Mutating a minibinder against a pentapeptide repeat protein

The target is a pentapeptide repeat-containing protein from Bacteroidota, possibly a single domain of it, and the starting design is a 63-residue minibinder. Every structure here, and every effect on binding, is computed rather than measured.

Target sequence: MSEVYISEQNYSNSNFAESPLQTGEYENCTFKNCNFEYADFSGFKFNDCEFTDCNLSMANLNSTAFRDVIFKDSKMLGLAFDSCNDFGLSFKFENCLLSNSIFYKLSLRKTVFKDCVLHETDFSEADLRNAAFLNCDLSGATFDRTNLEQTDFRTAFNFAFNPDNNKMKGAKFSPSNLSGLLLHHKIIIDKNA

Starting design: MKPVGFRYGPYILLLDEKGELRIYNDDALKDPELRKRFEEYSKIAVKKGKIKELIRIARELIK

Predicted complex (target, then binder):
Amino acid sequence: MSEVYISEQNYSNSNFAESPLQTGEYENCTFKNCNFEYADFSGFKFNDCEFTDCNLSMANLNSTAFRDVIFKDSKMLGLAFDSCNDFGLSFKFENCLLSNSIFYKLSLRKTVFKDCVLHETDFSEADLRNAAFLNCDLSGATFDRTNLEQTDFRTAFNFAFNPDNNKMKGAKFSPSNLSGLLLHHKIIIDKNA
Amino acid sequence: MKPVGFRYGPYILLLDEKGELRIYNDDALKDPELRKRFEEYSKIAVKKGKIKELIRIARELIK
């Protein structure tokens, strides 16, 4: 085990792509305006941590643990979250760019995505019961064999998926975005007719 | 065809212009030349939105 335990440290304005963060368990730490692009987070554990205004794009998340982690205002392109150590997995995202990230087969119950760009994300086979996509752009996001029971899509937009392929009981939509459940039928929705 | 690069599990995946898929352990990125190529390929993949198809193929090959 050579990992360290670090608690209550506040990192700011640091380029960890050039000077890697030490592998270990970080508890109650903050990372503000830090560059982690292409970082190797394999084996890291983050408990009660917050990343704000960070670049985490293309980081290696193999066996990375996230417990009660908040990501805010961060660039998070191309992250394979399905490679995480998912024991106790708990995070939320606010104003994050998450395009091309993968959440395949994850347990994401009650997970909140707020003000996020989720272009081309993969939620296939995920458990999203009681999760929420608040003001999220879901263009190209995949929901296939996904548990969407009680999932809140009322303010989400640009999604297009087949509801018959998913568990939909209690999923919430608004009248303005219901068309996203019909586009797989290749119908014409003419708002000017 | 446009090259694609992506990190998945303990691996990196590189699909070149000729459609050849190469899979390396992630620690191969210690080679600076491979790291530079991976970074170039991964920026193209993010731009084009082709990662989902590559990952579906790779899951079958890695498995």

The binder lies across a target surface made mostly of loops. Its first strand runs through the middle, with Phe6 against target Gly78 and Ile102, Arg7 beside target Asn60, and Tyr8 hydrogen bonded to target Asp82. On one side, Phe38, Glu39 and Ser42 of the binder's second helix gather around target Tyr38. On the other, Lys52 and Arg59 of its third helix form salt bridges in an acidic region made up of target Glu120, Asp122 and Asp82. Each candidate is built on the running best and compared with it.

The first candidate, G49K, is predicted to associate with the target less readily than the starting design. Binder Gly49 sits in the loop before the third helix and only grazes target Glu120. Lysine might seem a natural partner for that glutamate, but the variant cannot be placed reliably on the target. The long side chain may fit this loop poorly, though there are no contacts to confirm it. Gly49 stays.

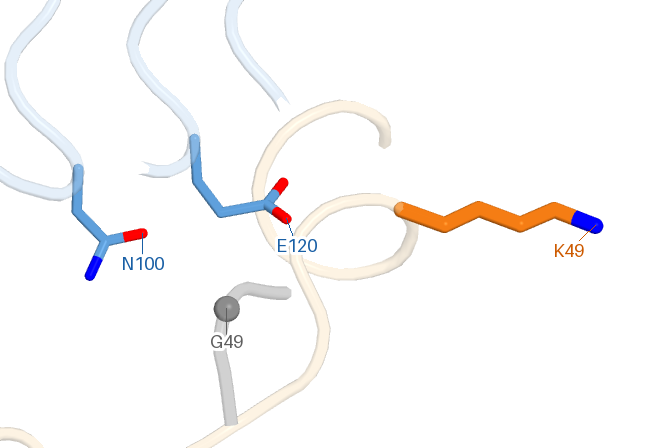
G49K laid onto the earlier design's pose near target Asn100 and Glu120, with the old side chain in gray, the new one in orange and target residues in blue. Each close-up shows one of several predicted models, with close polar atoms joined by dashes; the text counts only contacts that most of the models share.

The I55V variant is expected to bind the target more tightly than the running best. Binder Ile55, in the third helix, rests against target Ile102. Valine is one carbon smaller and keeps no steady contact with the target, while binder Lys43 comes to lie against target Tyr38. The smaller side chain may let the binder settle differently, but the contacts do not fully explain the gain. I55V is carried forward.

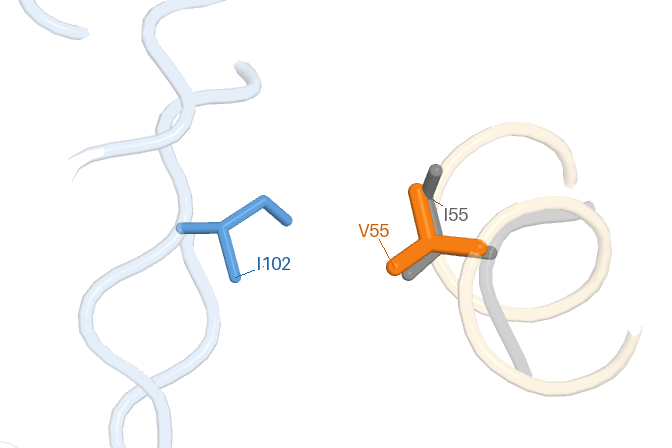
I55V beside target Ile102.

Following S42L/K52H, the binder is predicted to bind much more weakly. Binder Ser42 hydrogen bonds to target Tyr38 and touches Met58. Binder Lys52 lies along target Glu120 and Asp122, forming a salt bridge with Glu120 and hydrogen bonds to Thr142 and the Gly140 backbone. The variant has no dependable position on the target. Leucine lacks the serine's hydroxyl, and histidine is shorter than lysine and mostly neutral, so either mutation could be responsible. Neither is kept.

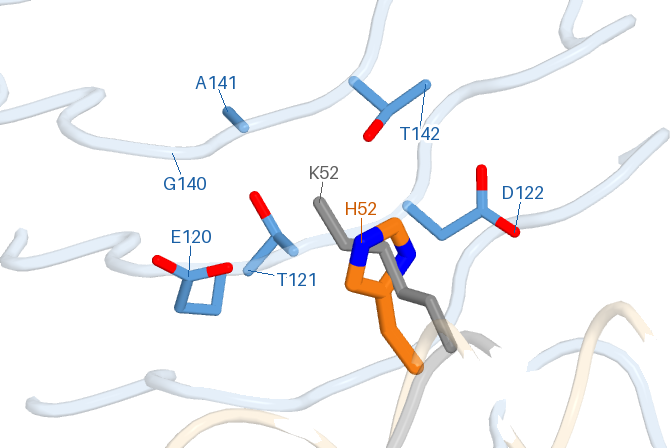
K52H with target Glu120, Asp122, Gly140, Thr142 and their neighbors.

The F38M/E39Q variant is modelled as associating far less readily than the running best. In the second helix, binder Phe38 lies against target Tyr38 and Met58, and binder Glu39 also touches that tyrosine. After the mutations, the placement of the binder is uncertain. A flexible methionine may be a poor substitute for a flat ring against the tyrosine, although its effect cannot be separated from that of the glutamine. The pair is dropped.

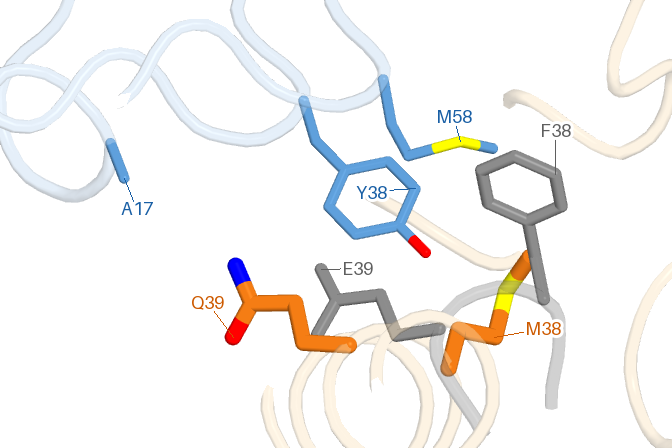
F38M/E39Q near target Ala17, Tyr38 and Met58.

By prediction, Y8Q/R59G should bind the target much less tightly than the running best. Binder Tyr8 covers target Ala80 and hydrogen bonds to Asp82, while binder Arg59 forms a salt bridge with the same aspartate and leans on target Tyr104. No convincing complex emerges for the variant. Both partners of Asp82 change at once, which plausibly explains the loss, and glycine may also loosen the third helix. Tyr8 and Arg59 remain.

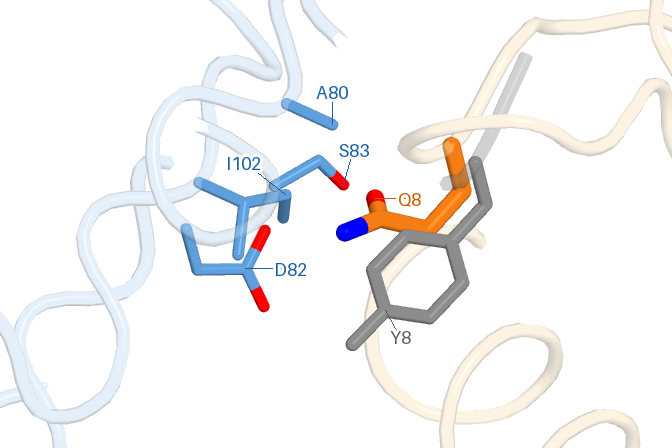
Y8Q laid onto the earlier design's pose, with target Ala80, Asp82, Ser83 and Ile102.

With K43E, computed binding becomes weaker. Binder Lys43, in the second helix, lies against target Tyr38, whereas glutamate hardly reaches it. Binder Phe6 gains a contact with target Ala80, and binder Val46 with Met58 and Leu77, but binder Asp26 leaves target Asn60 and binder Lys48 and Gly49 lose their hold on Glu120. In this design the longer, positive side chain seems to suit the tyrosine better, though the wider shift may matter as much. The running best is unchanged.

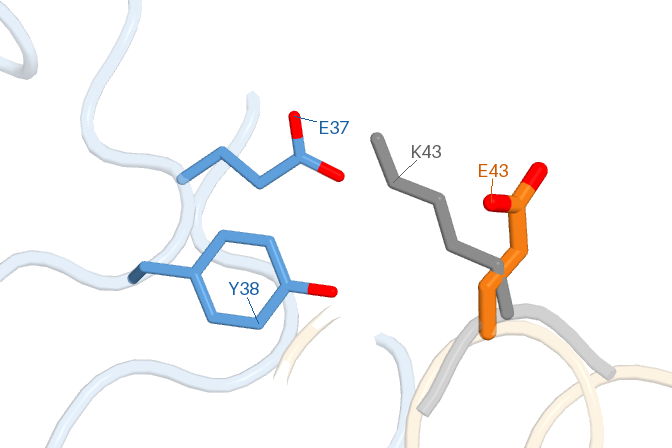
K43E next to target Glu37 and Tyr38.

The F38W variant is predicted to associate less readily than the running best. Tryptophan meets the same target residues as binder Phe38, namely Tyr38 and Met58. The losses appear elsewhere: binder Arg7 gives up its hydrogen bond to the backbone of target Ala39, and binder Asp26 parts from target Asn60. The larger ring may displace the binder a little without finding a new partner. It is not adopted.

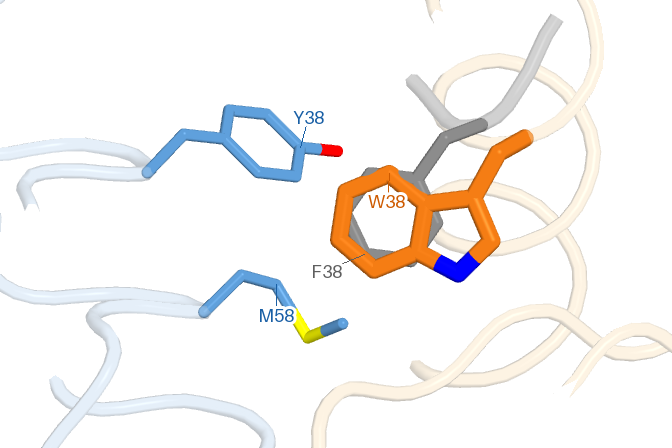
F38W with target Tyr38 and Met58.

The F38Y/E39K variant is expected to bind more tightly than the running best. Both new binder residues lie against target Tyr38, as the old ones do, although position 38 no longer reaches target Met58. Binder Val46 picks up that methionine, and binder Phe6 moves from target Ile102 to Ala80. Binder Arg7 trades its hydrogen bonds to the backbone of target Tyr38 and Ala39 for a salt bridge with Asp40. Keeping a single aromatic ring while turning a negative charge positive may suit this acidic target, but neither mutation can take the credit alone. Both are carried forward.

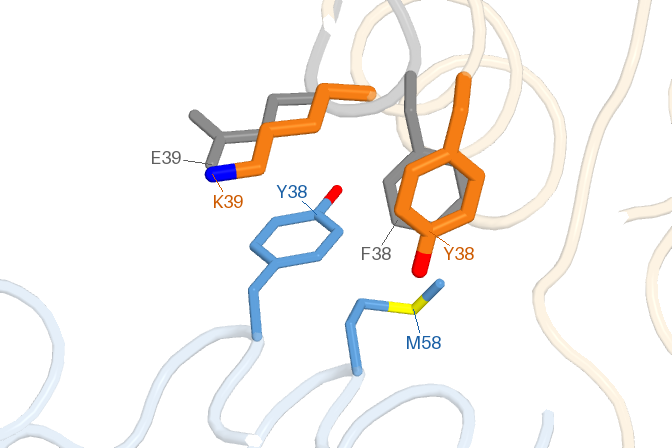
F38Y/E39K with target Tyr38 and Met58.

After R7Q, predicted binding is about as strong as before. Glutamine keeps the contact that binder Arg7 makes with target Asn60 but loses the salt bridge with Asp40. That charge pair apparently adds little, as is common where water competes for both partners. With no gain, the running best keeps Arg7.

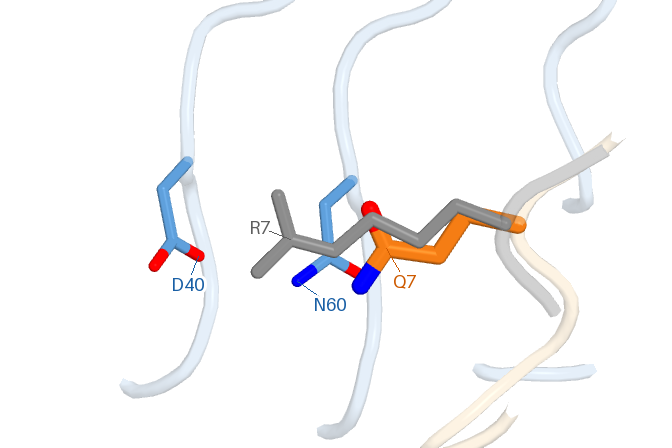
R7Q near target Asp40 and Asn60.

The F6T/R7N variant is computed to associate more readily than the running best. In the first strand, binder Phe6 lies against target Met58, Gly78 and Ala80, whereas threonine only brushes Met58 and Gly78. Binder Asn7 gives up the salt bridge with target Asp40, stays against Asn60 and hydrogen bonds to the Met58 backbone. Binder Pro10 gains a contact with target Asn62, and binder Ser42 meets Met58 as Val46 leaves it. Shorter side chains may let the strand sit more snugly, with the amide at the right reach for the target backbone. The gain belongs to the pair, which is carried forward.

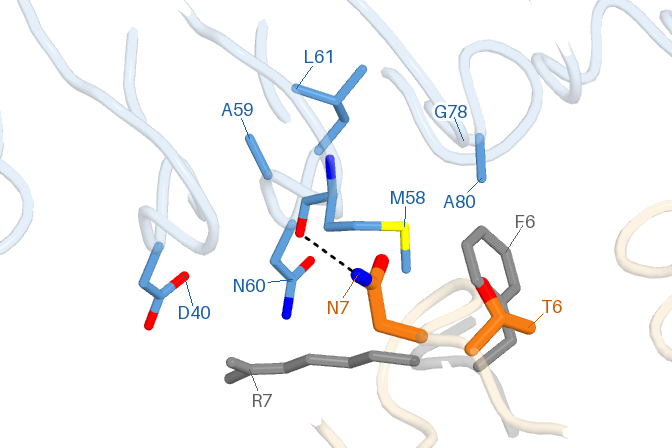
F6T/R7N among target Asp40, Met58, Asn60, Gly78, Ala80 and nearby residues.

In the prediction, K43E/G49N should bind about as well as the running best. Binder Lys43 now makes only glancing contact with target Tyr38, as does the glutamate, so there may be less to lose than when K43E is made alone. Binder Asn49 hydrogen bonds to target Asn100 and rests on Glu120, both of which the glycine merely skims, but binder Ser42 and Ile51 lose touch with target Met58. Gains and losses may cancel. The loop can evidently hold a small polar side chain in this setting, but neither mutation is kept.

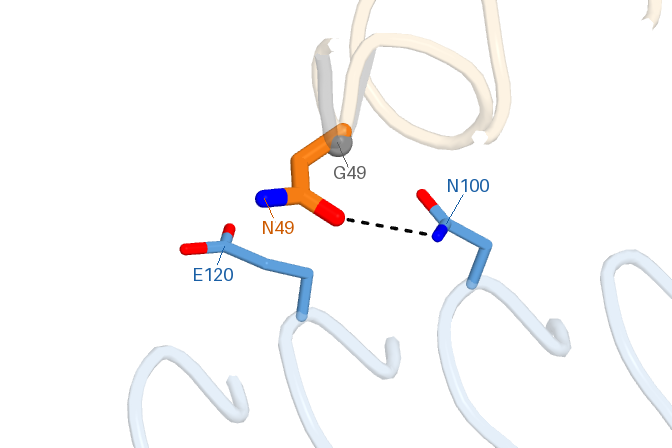
G49N with target Asn100 and Glu120.

Following K43Y/R59F, the binder is expected to bind far more weakly. Binder Lys43 has little contact to give up, but binder Arg59 supplies the salt bridge to target Asp82 and the contact with Tyr104. The variant finds no reliable seat on the target. Phenylalanine cannot pair with an aspartate, which makes the lost charge a likely cause, though the bulky tyrosine at 43 may contribute. Both mutations are discarded.

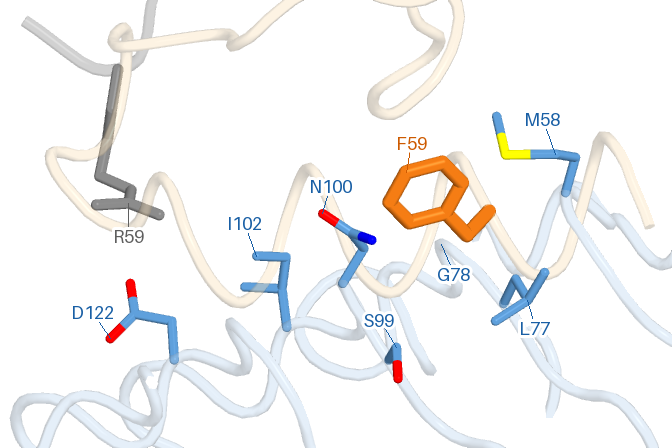
R59F laid onto the earlier design's pose, with target residues including Met58, Leu77, Asn100, Ile102 and Asp122.

The Y41F variant is predicted to associate about as readily as the running best. Binder position 41, in the second helix, makes no lasting contact with the target as either tyrosine or phenylalanine, so the hydroxyl seems to matter little to the interface. Tyr41 stays.

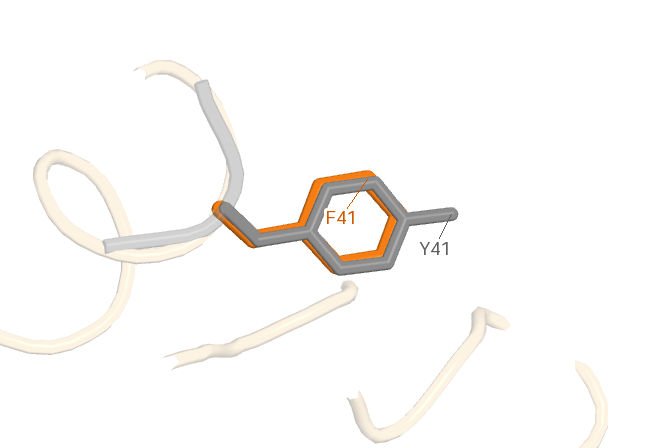
Y41F, with no target residue close enough to be drawn.

The K43Y/K52R variant is expected to bind much less tightly than the running best. Binder Lys43 is at the fringe of target Tyr38, while binder Lys52 engages target Glu120, Asp122, Gly140 and Thr142. Arginine preserves the charge, yet the binder's position becomes uncertain. Its broad guanidinium group may not fit where lysine's compact amine does. However, K43Y appears in two heavy predicted losses and never alone, so it could be the cause instead. Neither mutation is retained.

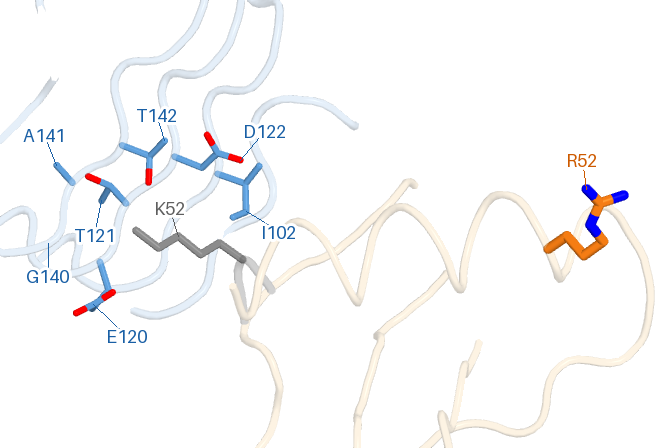
K52R laid onto the earlier design's pose, with target Ile102, Glu120 to Asp122 and Gly140 to Thr142.

With N7D/R59N, modelled binding is far weaker. Binder Asn7 hydrogen bonds to the backbone of target Met58, and binder Arg59 pairs with target Asp82. The variant yields no trustworthy arrangement with the target. Aspartate lacks the amide's hydrogen bond donor and adds negative charge near an acidic surface, while asparagine at 59 has neither the charge nor the reach of arginine. Either could explain the result, and the pair is dropped.

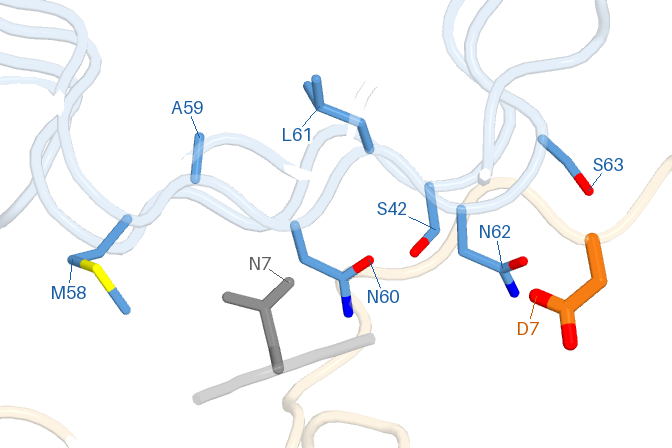
N7D laid onto the earlier design's pose, with target Ser42 and Met58 to Ser63.

The best design overall carries F6T/R7N/F38Y/E39K/I55V. It is predicted to bind far better than the starting design, and its interface is modelled with confidence.

Final design: MKPVGTNYGPYILLLDEKGELRIYNDDALKDPELRKRYKEYSKIAVKKGKIKELVRIARELIK

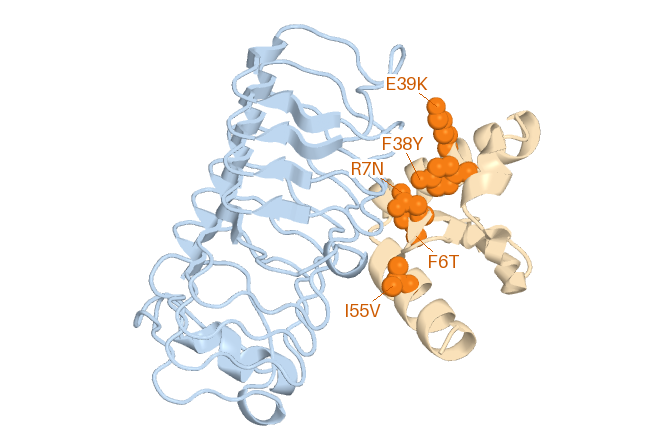
The final complex, with the target in pale blue, the binder in pale orange and the side chains that differ from the start as orange spheres.

The predictions favor a binder that meets the target's acidic region with long, positive side chains: Lys52 for target Glu120, Asp122, Gly140 and Thr142, and Arg59 for target Asp82 and Tyr104. Every candidate that replaces either is predicted to lose heavily, though always with a second mutation present. In the strand, they favor binder Tyr8 against target Ala80 and Asp82, and the small, neutral pair Thr6 and Asn7, with the asparagine bonded to the target Met58 backbone. Binder Gly9 and Pro10 extend this contact to target Ser83 and Asn62.

Around target Tyr38, the favored binder residues are a single aromatic ring at 38, best as tyrosine together with Lys39, and a small hydrogen-bonding serine at 42. Binder Val46 and Ile51 provide hydrophobic contact with target Leu77, Met58 and Ile102, and valine is preferred to isoleucine at 55. Binder position 41 accepts phenylalanine, and a salt bridge from position 7 appears dispensable. The predictions argue against tryptophan at 38, lysine at 49 and a lone change to glutamate at 43. On evidence from paired mutations only, they also discourage methionine at 38, leucine at 42, tyrosine at 43, aspartate at 7, and giving up Tyr8, Lys52 or Arg59.